The starting design was an 89-residue minibinder against the Cas6 C-terminal domain-containing protein of Acidianus.

Target: MFSSYTLTVKMKYERGKYNNFTGKISKIVLLTEFPELEILFKPAKGFFKPIHVSPPISKEAVYPFYERGVLREVSLDGEYKIRIGVPDELSKGIEEKIKNDIGVRTRIKVEGAILEFTLENFEKNEFKIGDRVKLCFSPTLLSNPFIINRDYRKFLPSPSAVFWIPYALLKNKNSVTPQEVADIEGRITETWKSRIKTIWIPYDTRKEPVMIGKVEYKLLRNDDETKKLVETALTLGVGSSRASGFGHVELC

Starting design: MTEFEIKLLFKDGFLEYKGKLLRIDGLQAVDDEDDDDWDDSDEPPEEFLLRIAILNDPDDPSGEPDDTIEGKVKPEDLPEFFEKVKEEV

Folding the sequences together gives this model.
Amino acid sequence: MFSSYTLTVKMKYERGKYNNFTGKISKIVLLTEFPELEILFKPAKGFFKPIHVSPPISKEAVYPFYERGVLREVSLDGEYKIRIGVPDELSKGIEEKIKNDIGVRTRIKVEGAILEFTLENFEKNEFKIGDRVKLCFSPTLLSNPFIINRDYRKFLPSPSAVFWIPYALLKNKNSVTPQEVADIEGRITETWKSRIKTIWIPYDTRKEPVMIGKVEYKLLRNDDETKKLVETALTLGVGSSRASGFGHVELC
Amino acid sequence: MTEFEIKLLFKDGFLEYKGKLLRIDGLQAVDDEDDDDWDDSDEPPEEFLLRIAILNDPDDPSGEPDDTIEGKVKPEDLPEFFEKVKEEV
Repeated sequence: MFSSYTLTVKMKYERGKYNNFTGKISKIVLLTEFPELEILFKPAKGFFKPIHVSPPISKEAVYPFYERGVLREVSLDGEYKIRIGVPDELSKGIEEKIKNDIGVRTRIKVEGAILEFTLENFEKNEFKIGDRVKLCFSPTLLSNPFIINRDYRKFLPSPSAVFWIPYALLKNKNSVTPQEVADIEGRITETWKSRIKTIWIPYDTRKEPVMIGKVEYKLLRNDDETKKLVETALTLGVGSSRASGFGHVELC
Repeated sequence: MTEFEIKLLFKDGFLEYKGKLLRIDGLQAVDDEDDDDWDDSDEPPEEFLLRIAILNDPDDPSGEPDDTIEGKVKPEDLPEFFEKVKEEV
């Protein structure tokens, strides 16, 4: 259904520091490298985008955030990993194109300054899913599948909050039913061995509250469908705005 | 707060209470010496560091907190912890 890749990118932002959510940088790099993926950002009405990009990752995801009311900007000068998730139908085309682009230096204007980047490496990710899954969350915008108020965000990473959009993506649906939510909750439970918090990040002119942290889940069903649900979350991200760098999760 | 209200708060991450909104803004299991040292035990954590936001406008659930209450709490002591939260509302 979906393939996960890691781009290793050497990049430098002319001004040295960046003060917006860095998922935008990752999206720009992705679409500059693979402009053909732009169609995936415009799915059929109401359907979720079948594409994901992480923020740039050094040791961990790199993004500006507010700490005690003060914006902590970030440097984009070094080597970063960018995780991407795409439909399997596009995997071969991406793999063939990338071979020709390794080492090619690109310069592009981003928010009034030059971003320079060079693609250094490209690899396909594989996941090993056991009975316990420890997920590390980059800035994530969770939501409840049954609440239509867009300002109403869920900040606890319950199995349904985390996995309902991956579930819908797997089923090629634009929503889930209460029975499907119950199916998710019957497959995956949290162990409460967790560390989560709400932080605020800049997103254009707004402060966005997001969830970050570590959470352990236990698979209540050791079957291929449950593992594929977890793999889809790892590949396509969780929550809202996954195509713009939100909701990136990694095994940790 | 009743045990039922506490359960709803932990189920949903927030709860409207007396015209305000309570939101869980932080939850961390205590007792790991190393953040990367996760065991395979099925035993739940004995104690949590809990951060509760109080929002004066329940129609803005993504807003910045108007007040924040933090504390270490054992699951059996959650009712007493939330009596203190209730007093701040």

The binder's second strand paired through its backbone with the target's Ile196 and Thr198. An acidic binder loop, spanning residues 35–42, faced the target's Arg132, Lys193, Arg195, Lys214 and Lys218, while binder residues 61–65 reached its Tyr152, Trp200 and Lys207. All structures and effects on binding were computed, and none was tested experimentally. Each candidate carried replacements in the template, the best binder design up to that point.

## Position 24

When Ile24→Leu was modeled, the complex was strongly destabilized. Ile24, in the pairing strand, had rested against the target's Leu156; with leucine, no reliable binding arrangement emerged. Isoleucine's β-branched shape favors strands and may have mattered more than hydrophobicity alone.

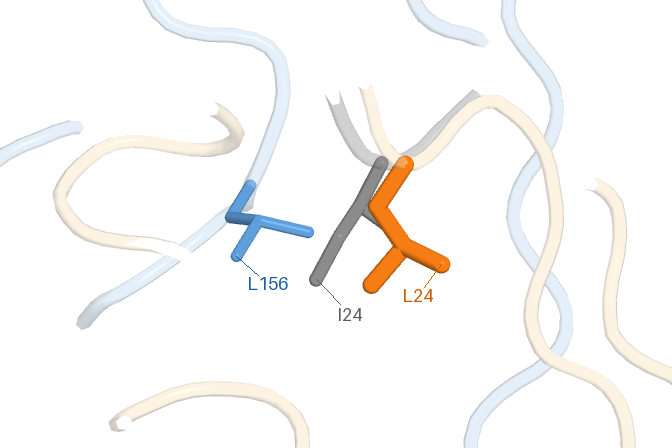
Ile24→Leu beside the target's Leu156, with the old side chain gray, the new one orange and target residues blue. In every panel, a dashed line is a polar contact in that particular model; the text counts only contacts that most of the models share.

## Positions 40, 45, 51 and 63

The Asp40→Met + Pro45→Ser + Arg51→Tyr + Gly63→Ala variant was predicted to bind far worse. Asp40 had hydrogen-bonded through the backbone to the target's Arg132, and Pro45 had lain against its Trp192 and Lys193; the other two were peripheral. Lost charge or loop rigidity might explain why the candidate found no dependable placement.

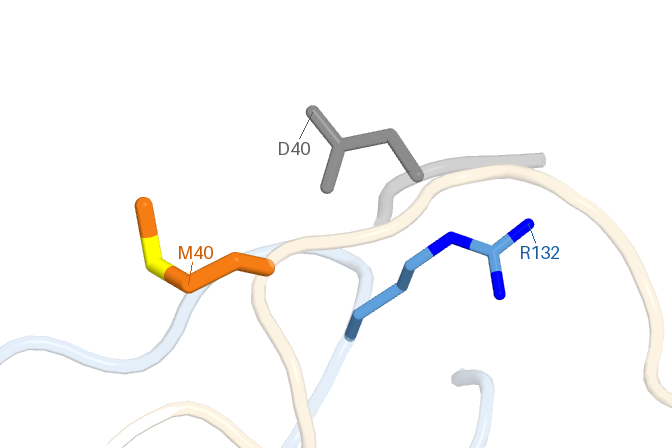
Asp40→Met, laid onto the earlier design's pose, with the target's Arg132.

## Positions 39, 64 and 65

Asp39→Tyr + Glu64→Tyr + Pro65→Tyr sharply reduced predicted binding, leaving the docking uncertain. Asp39 and Glu64 had formed salt bridges with the target's Lys193 and Lys207, respectively, which neutral tyrosines could not reproduce. Glu64 and Pro65 had also leaned on its Trp200.

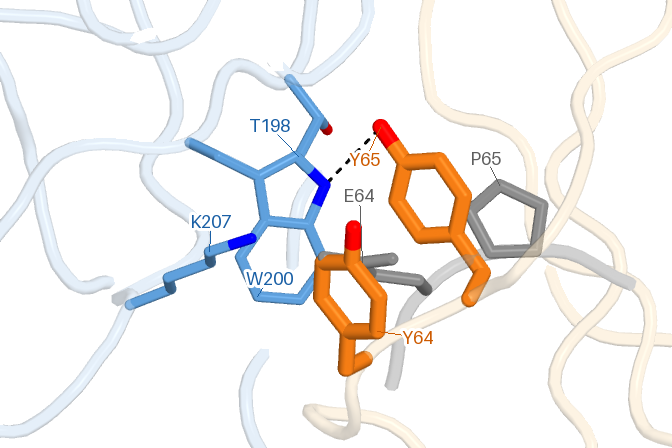
Glu64→Tyr and Pro65→Tyr with the target's Thr198, Trp200 and Lys207.

## Positions 12, 43 and 64

With Asp12→Ser + Glu43→Gly + Glu64→Arg, the binder likely ranked far below the template, and its position was unresolved. Asp12 and Glu43 had only grazed the target's Lys154 and Lys193. Arg64 reversed the charge facing the target's Lys207, a plausible but unisolated cause.

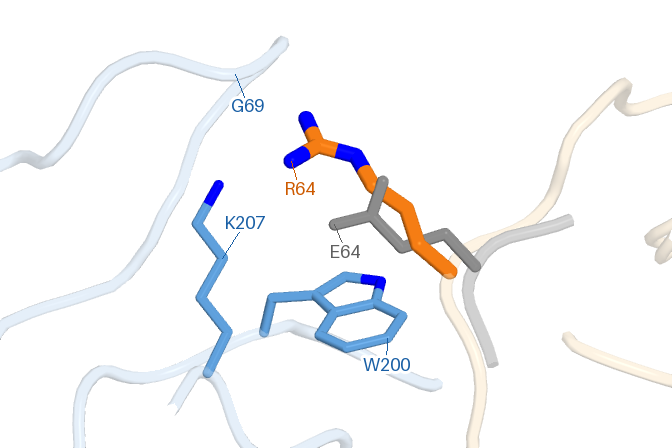
Glu64→Arg with the target's Gly69, Trp200 and Lys207.

## Positions 3, 14, 26 and 62

When Glu3→Leu + Phe14→Ser + Gly26→Ala + Ser62→Asn was modeled, the complex was stabilized. Leu3, in the first helix, gained a nonpolar contact with the target's Trp192, and Ala26 settled against its Lys197. Ser14 gave up phenylalanine's contact with the target's Tyr152, but Asn62 now lay against that ring and neighboring Arg153. The binder's Lys7 also gained a salt bridge to the target's Glu190, although Asp42 lost one to Lys218. Credit could not be divided among the replacements, and all were carried into the new template.

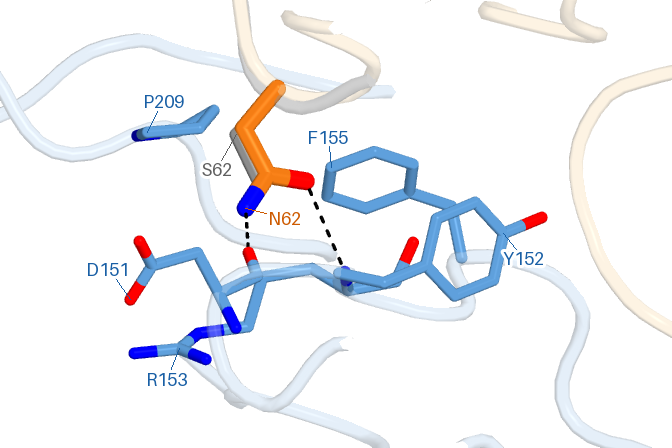
Ser62→Asn with the target's Asp151, Tyr152, Arg153, Phe155 and Pro209.

## Position 23: glutamate

For Arg23→Glu, the prediction was much weaker binding. Arg23, in the second strand, had lain against the target's Phe155, whereas the glutamate variant had no well-defined bound position. Acidity might have been expected to suit the target's nearby Lys154, so the contacts left this result largely unexplained.

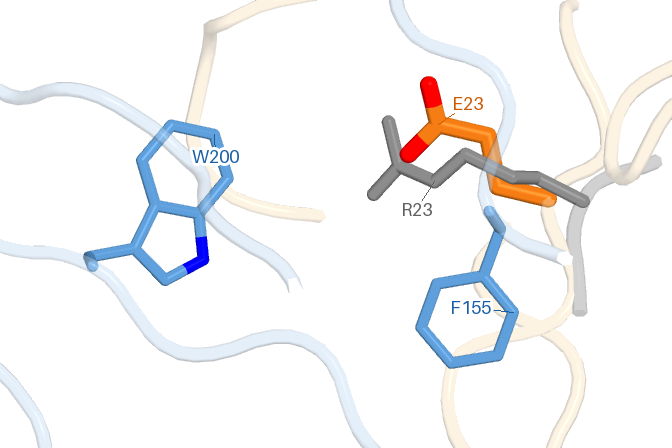
Arg23→Glu with the target's Phe155 and Trp200.

## Positions 13, 26, 64 and 65

Gly13→Met + Ala26→Met + Glu64→Tyr + Pro65→Tyr greatly lowered predicted binding and gave no trustworthy complex. Gly13 and Pro65 had been marginal contacts. Methionine may have crowded the place where Ala26 met the target's Lys197, and the salt bridge to its Lys207 was again removed.

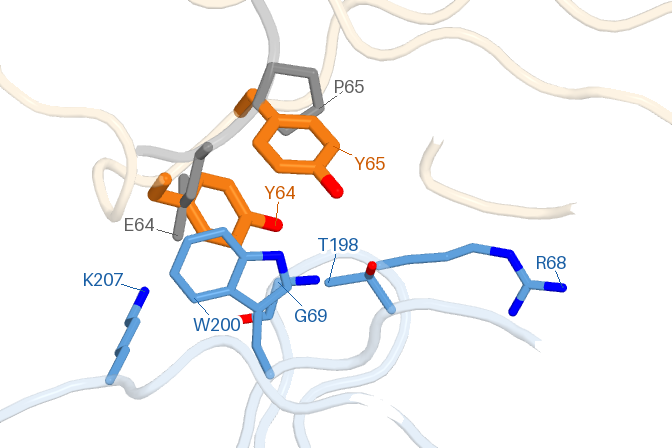
Glu64→Tyr and Pro65→Tyr with the target's Arg68, Gly69, Thr198, Trp200 and Lys207.

## Position 23: tyrosine

With Arg23→Tyr, the binder likely ranked alongside the template, which was retained. The ring lay against the target's Lys154 instead of Phe155. A backbone hydrogen bond to that lysine passed from the binder's Lys11 to Pro61, and Asp25 lost its side-chain bond to the target's Thr198. Gains and losses apparently balanced.

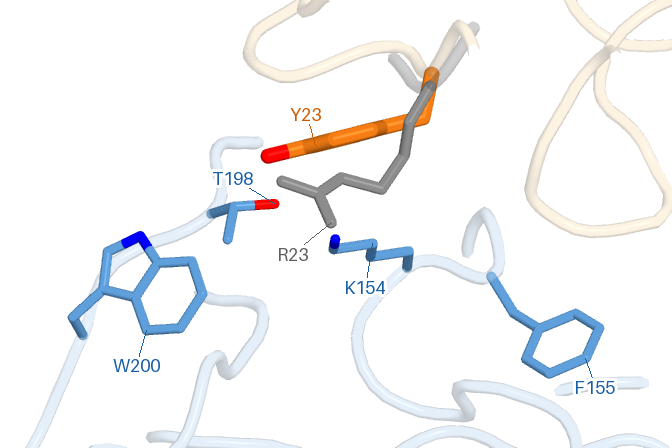
Arg23→Tyr with the target's Lys154, Phe155, Thr198 and Trp200.

## Positions 3, 26, 27 and 45

When Leu3→Lys + Ala26→Leu + Leu27→Ile + Pro45→Arg was modeled, the complex was severely destabilized, with no clear docking. Leu3 and Pro45, both nonpolar partners of the target's Trp192, became positively charged near an already basic surface. The strand residues facing its Lys197 and Ile196 changed shape too, so the cause remained ambiguous.

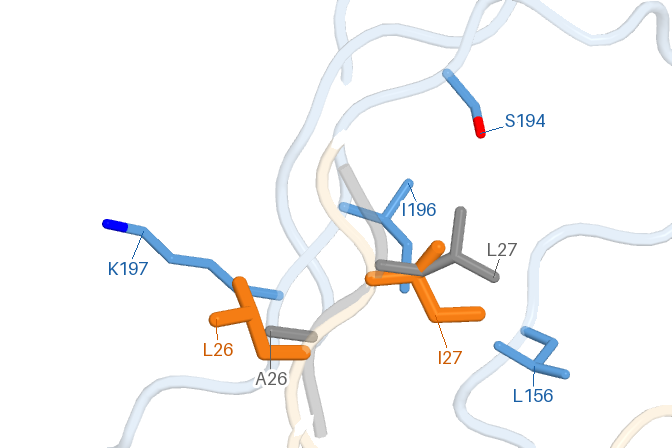
Leu27→Ile and Ala26→Leu with the target's Leu156, Ser194, Ile196 and Lys197.

## Positions 25, 39 and 65

The Asp25→Asn + Asp39→Ser + Pro65→Tyr variant was expected to bind far worse and could not be placed reliably. Asp25 had engaged the target's Thr198 through backbone and side chain, while Pro65 had only brushed its Trp200. Serine could not sustain Asp39's salt bridge to the target's Lys193, which perhaps contributed.

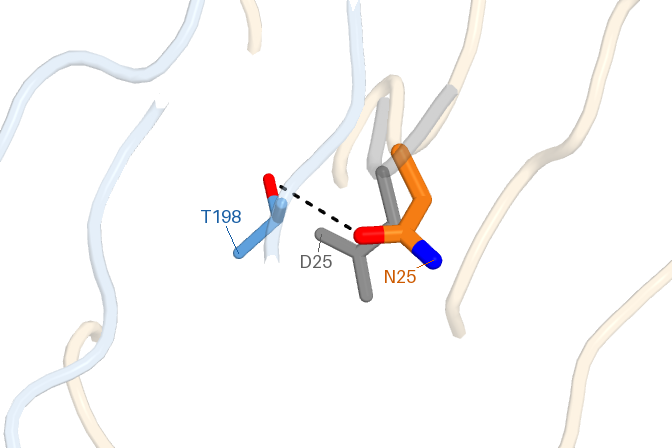
Asp25→Asn with the target's Thr198.

## Position 23: aspartate

Arg23→Asp improved predicted binding and became the template. Aspartate exchanged the contact with the target's Phe155 for a hydrogen bond to its Tyr152 and a salt bridge to its Lys154. The surrounding bonds rearranged as they had with tyrosine, and the binder's Gly63 added a backbone bond to that lysine. Since glutamate had fared so poorly, the shorter reach probably mattered along with the charge.

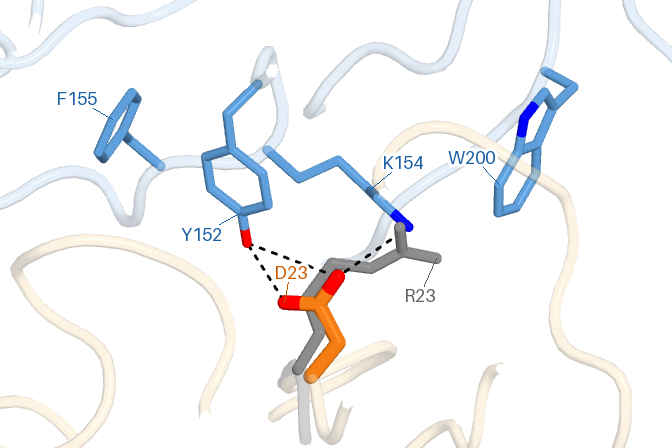
Arg23→Asp with the target's Tyr152, Lys154, Phe155 and Trp200.

## Positions 11, 25 and 62

With Lys11→Arg + Asp25→Val + Asn62→Asp, the binder likely fell far below the template, lacking a credible bound arrangement. Lys11 had scarcely met the target, and Asp25 had paired with its Thr198 through backbone alone. Asn62 had hydrogen-bonded to the backbone of the target's Asp151 and Arg153; aspartate lacks the amide donor and may have been repelled by Asp151.

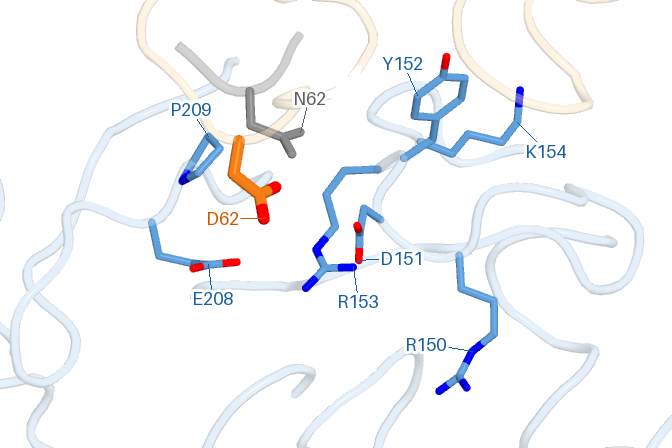
Asn62→Asp with the target's Arg150, Asp151, Tyr152, Arg153, Lys154, Glu208 and Pro209.

## Positions 23, 28 and 48

When Asp23→Tyr + Gln28→Lys + Phe48→Ile was modeled, the complex was stabilized, and this candidate became the template. Tyr23 replaced aspartate's polar bonds with packing against the target's Lys154. Lys28 lay against the target's Arg195, as glutamine had, and Ile48 just reached its Trp192. The binder's Asp40 regained a backbone bond to the target's Arg132, despite approaching the like-charged Glu216. Tyrosine alone had merely matched arginine, hinting that the accompanying replacements helped, although the contacts did not show how.

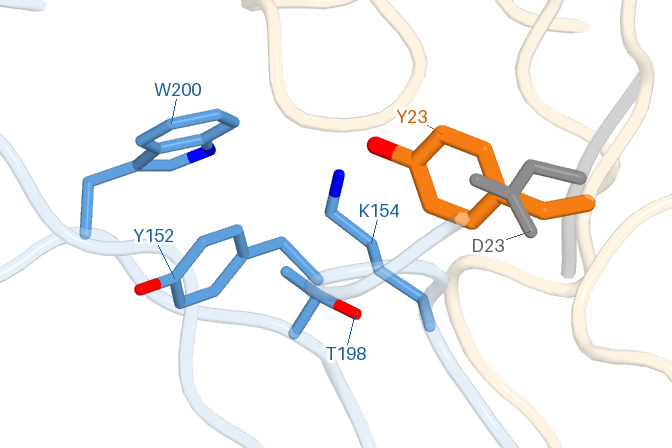
Asp23→Tyr with the target's Tyr152, Lys154, Thr198 and Trp200.

## Positions 36, 41 and 64

Predicted binding was far weaker for Asp36→Met + Ser41→Gly + Glu64→Gln, and the binder shifted. Met36, previously an aspartate skimming the target's Lys214, met Lys193, and Gly41 bonded to the target's Trp192 backbone instead of Lys193. Gln64 stayed against the target's Trp200 without the salt bridge to Lys207, and the binder's Lys7 lost its bridge to Glu190. The new contacts apparently failed to compensate.

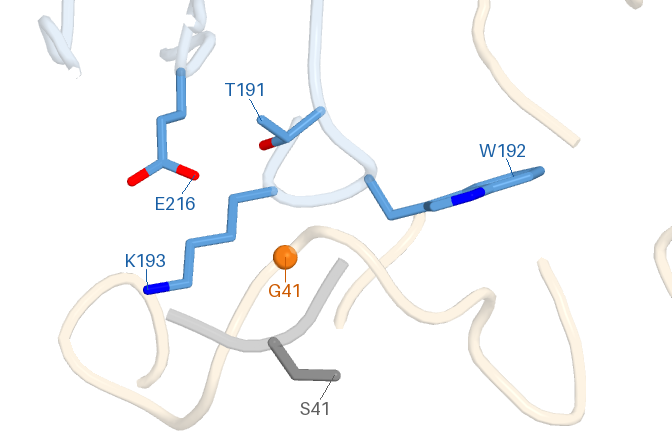
Ser41→Gly, with the old binder laid onto the new pose, beside the target's Thr191, Trp192, Lys193 and Glu216.

## The resulting design

The best design carried Glu3→Leu + Phe14→Ser + Arg23→Tyr + Gly26→Ala + Gln28→Lys + Phe48→Ile + Ser62→Asn. It was predicted to bind far better than the starting design, with a confidently modeled interface.

Final design: MTLFEIKLLFKDGSLEYKGKLLYIDALKAVDDEDDDDWDDSDEPPEEILLRIAILNDPDDPNGEPDDTIEGKVKPEDLPEFFEKVKEEV

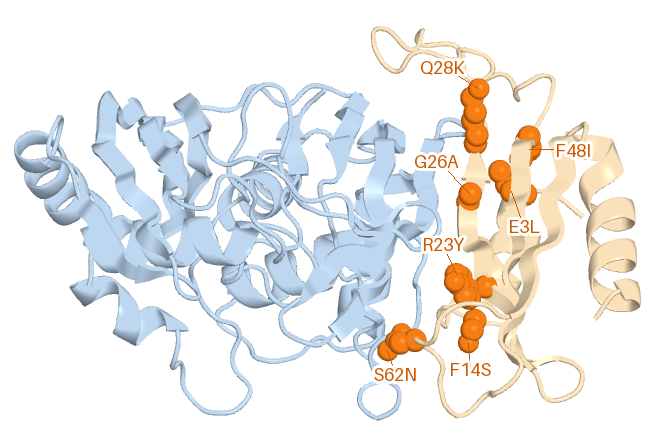
The final complex, with the target pale blue, the binder pale orange and side chains that differ from the start as orange spheres.

The predictions favored a binder strand paired with the target's Ile196 and Thr198, with isoleucine at binder position 24 and, tentatively, small alanine at 26. The target's Trp192 suited nonpolar partners such as Leu3 and Pro45, and its backbone at residues 151–153 suited the amide of Asn62. Binder position 23 accommodated aspartate or tyrosine against the target's Lys154.

Acidic side chains at binder positions 35, 39, 42 and 64 complemented the target's basic surface, while Lys7 paired with its Glu190 and Trp38 packed beside its Lys214. The clearest choices to avoid were leucine at 24 and glutamate at 23, each strongly disfavored on its own. Removing the charge at 39 or 64, or enlarging 26, also consistently accompanied much weaker predicted binding, though only in combination with other replacements.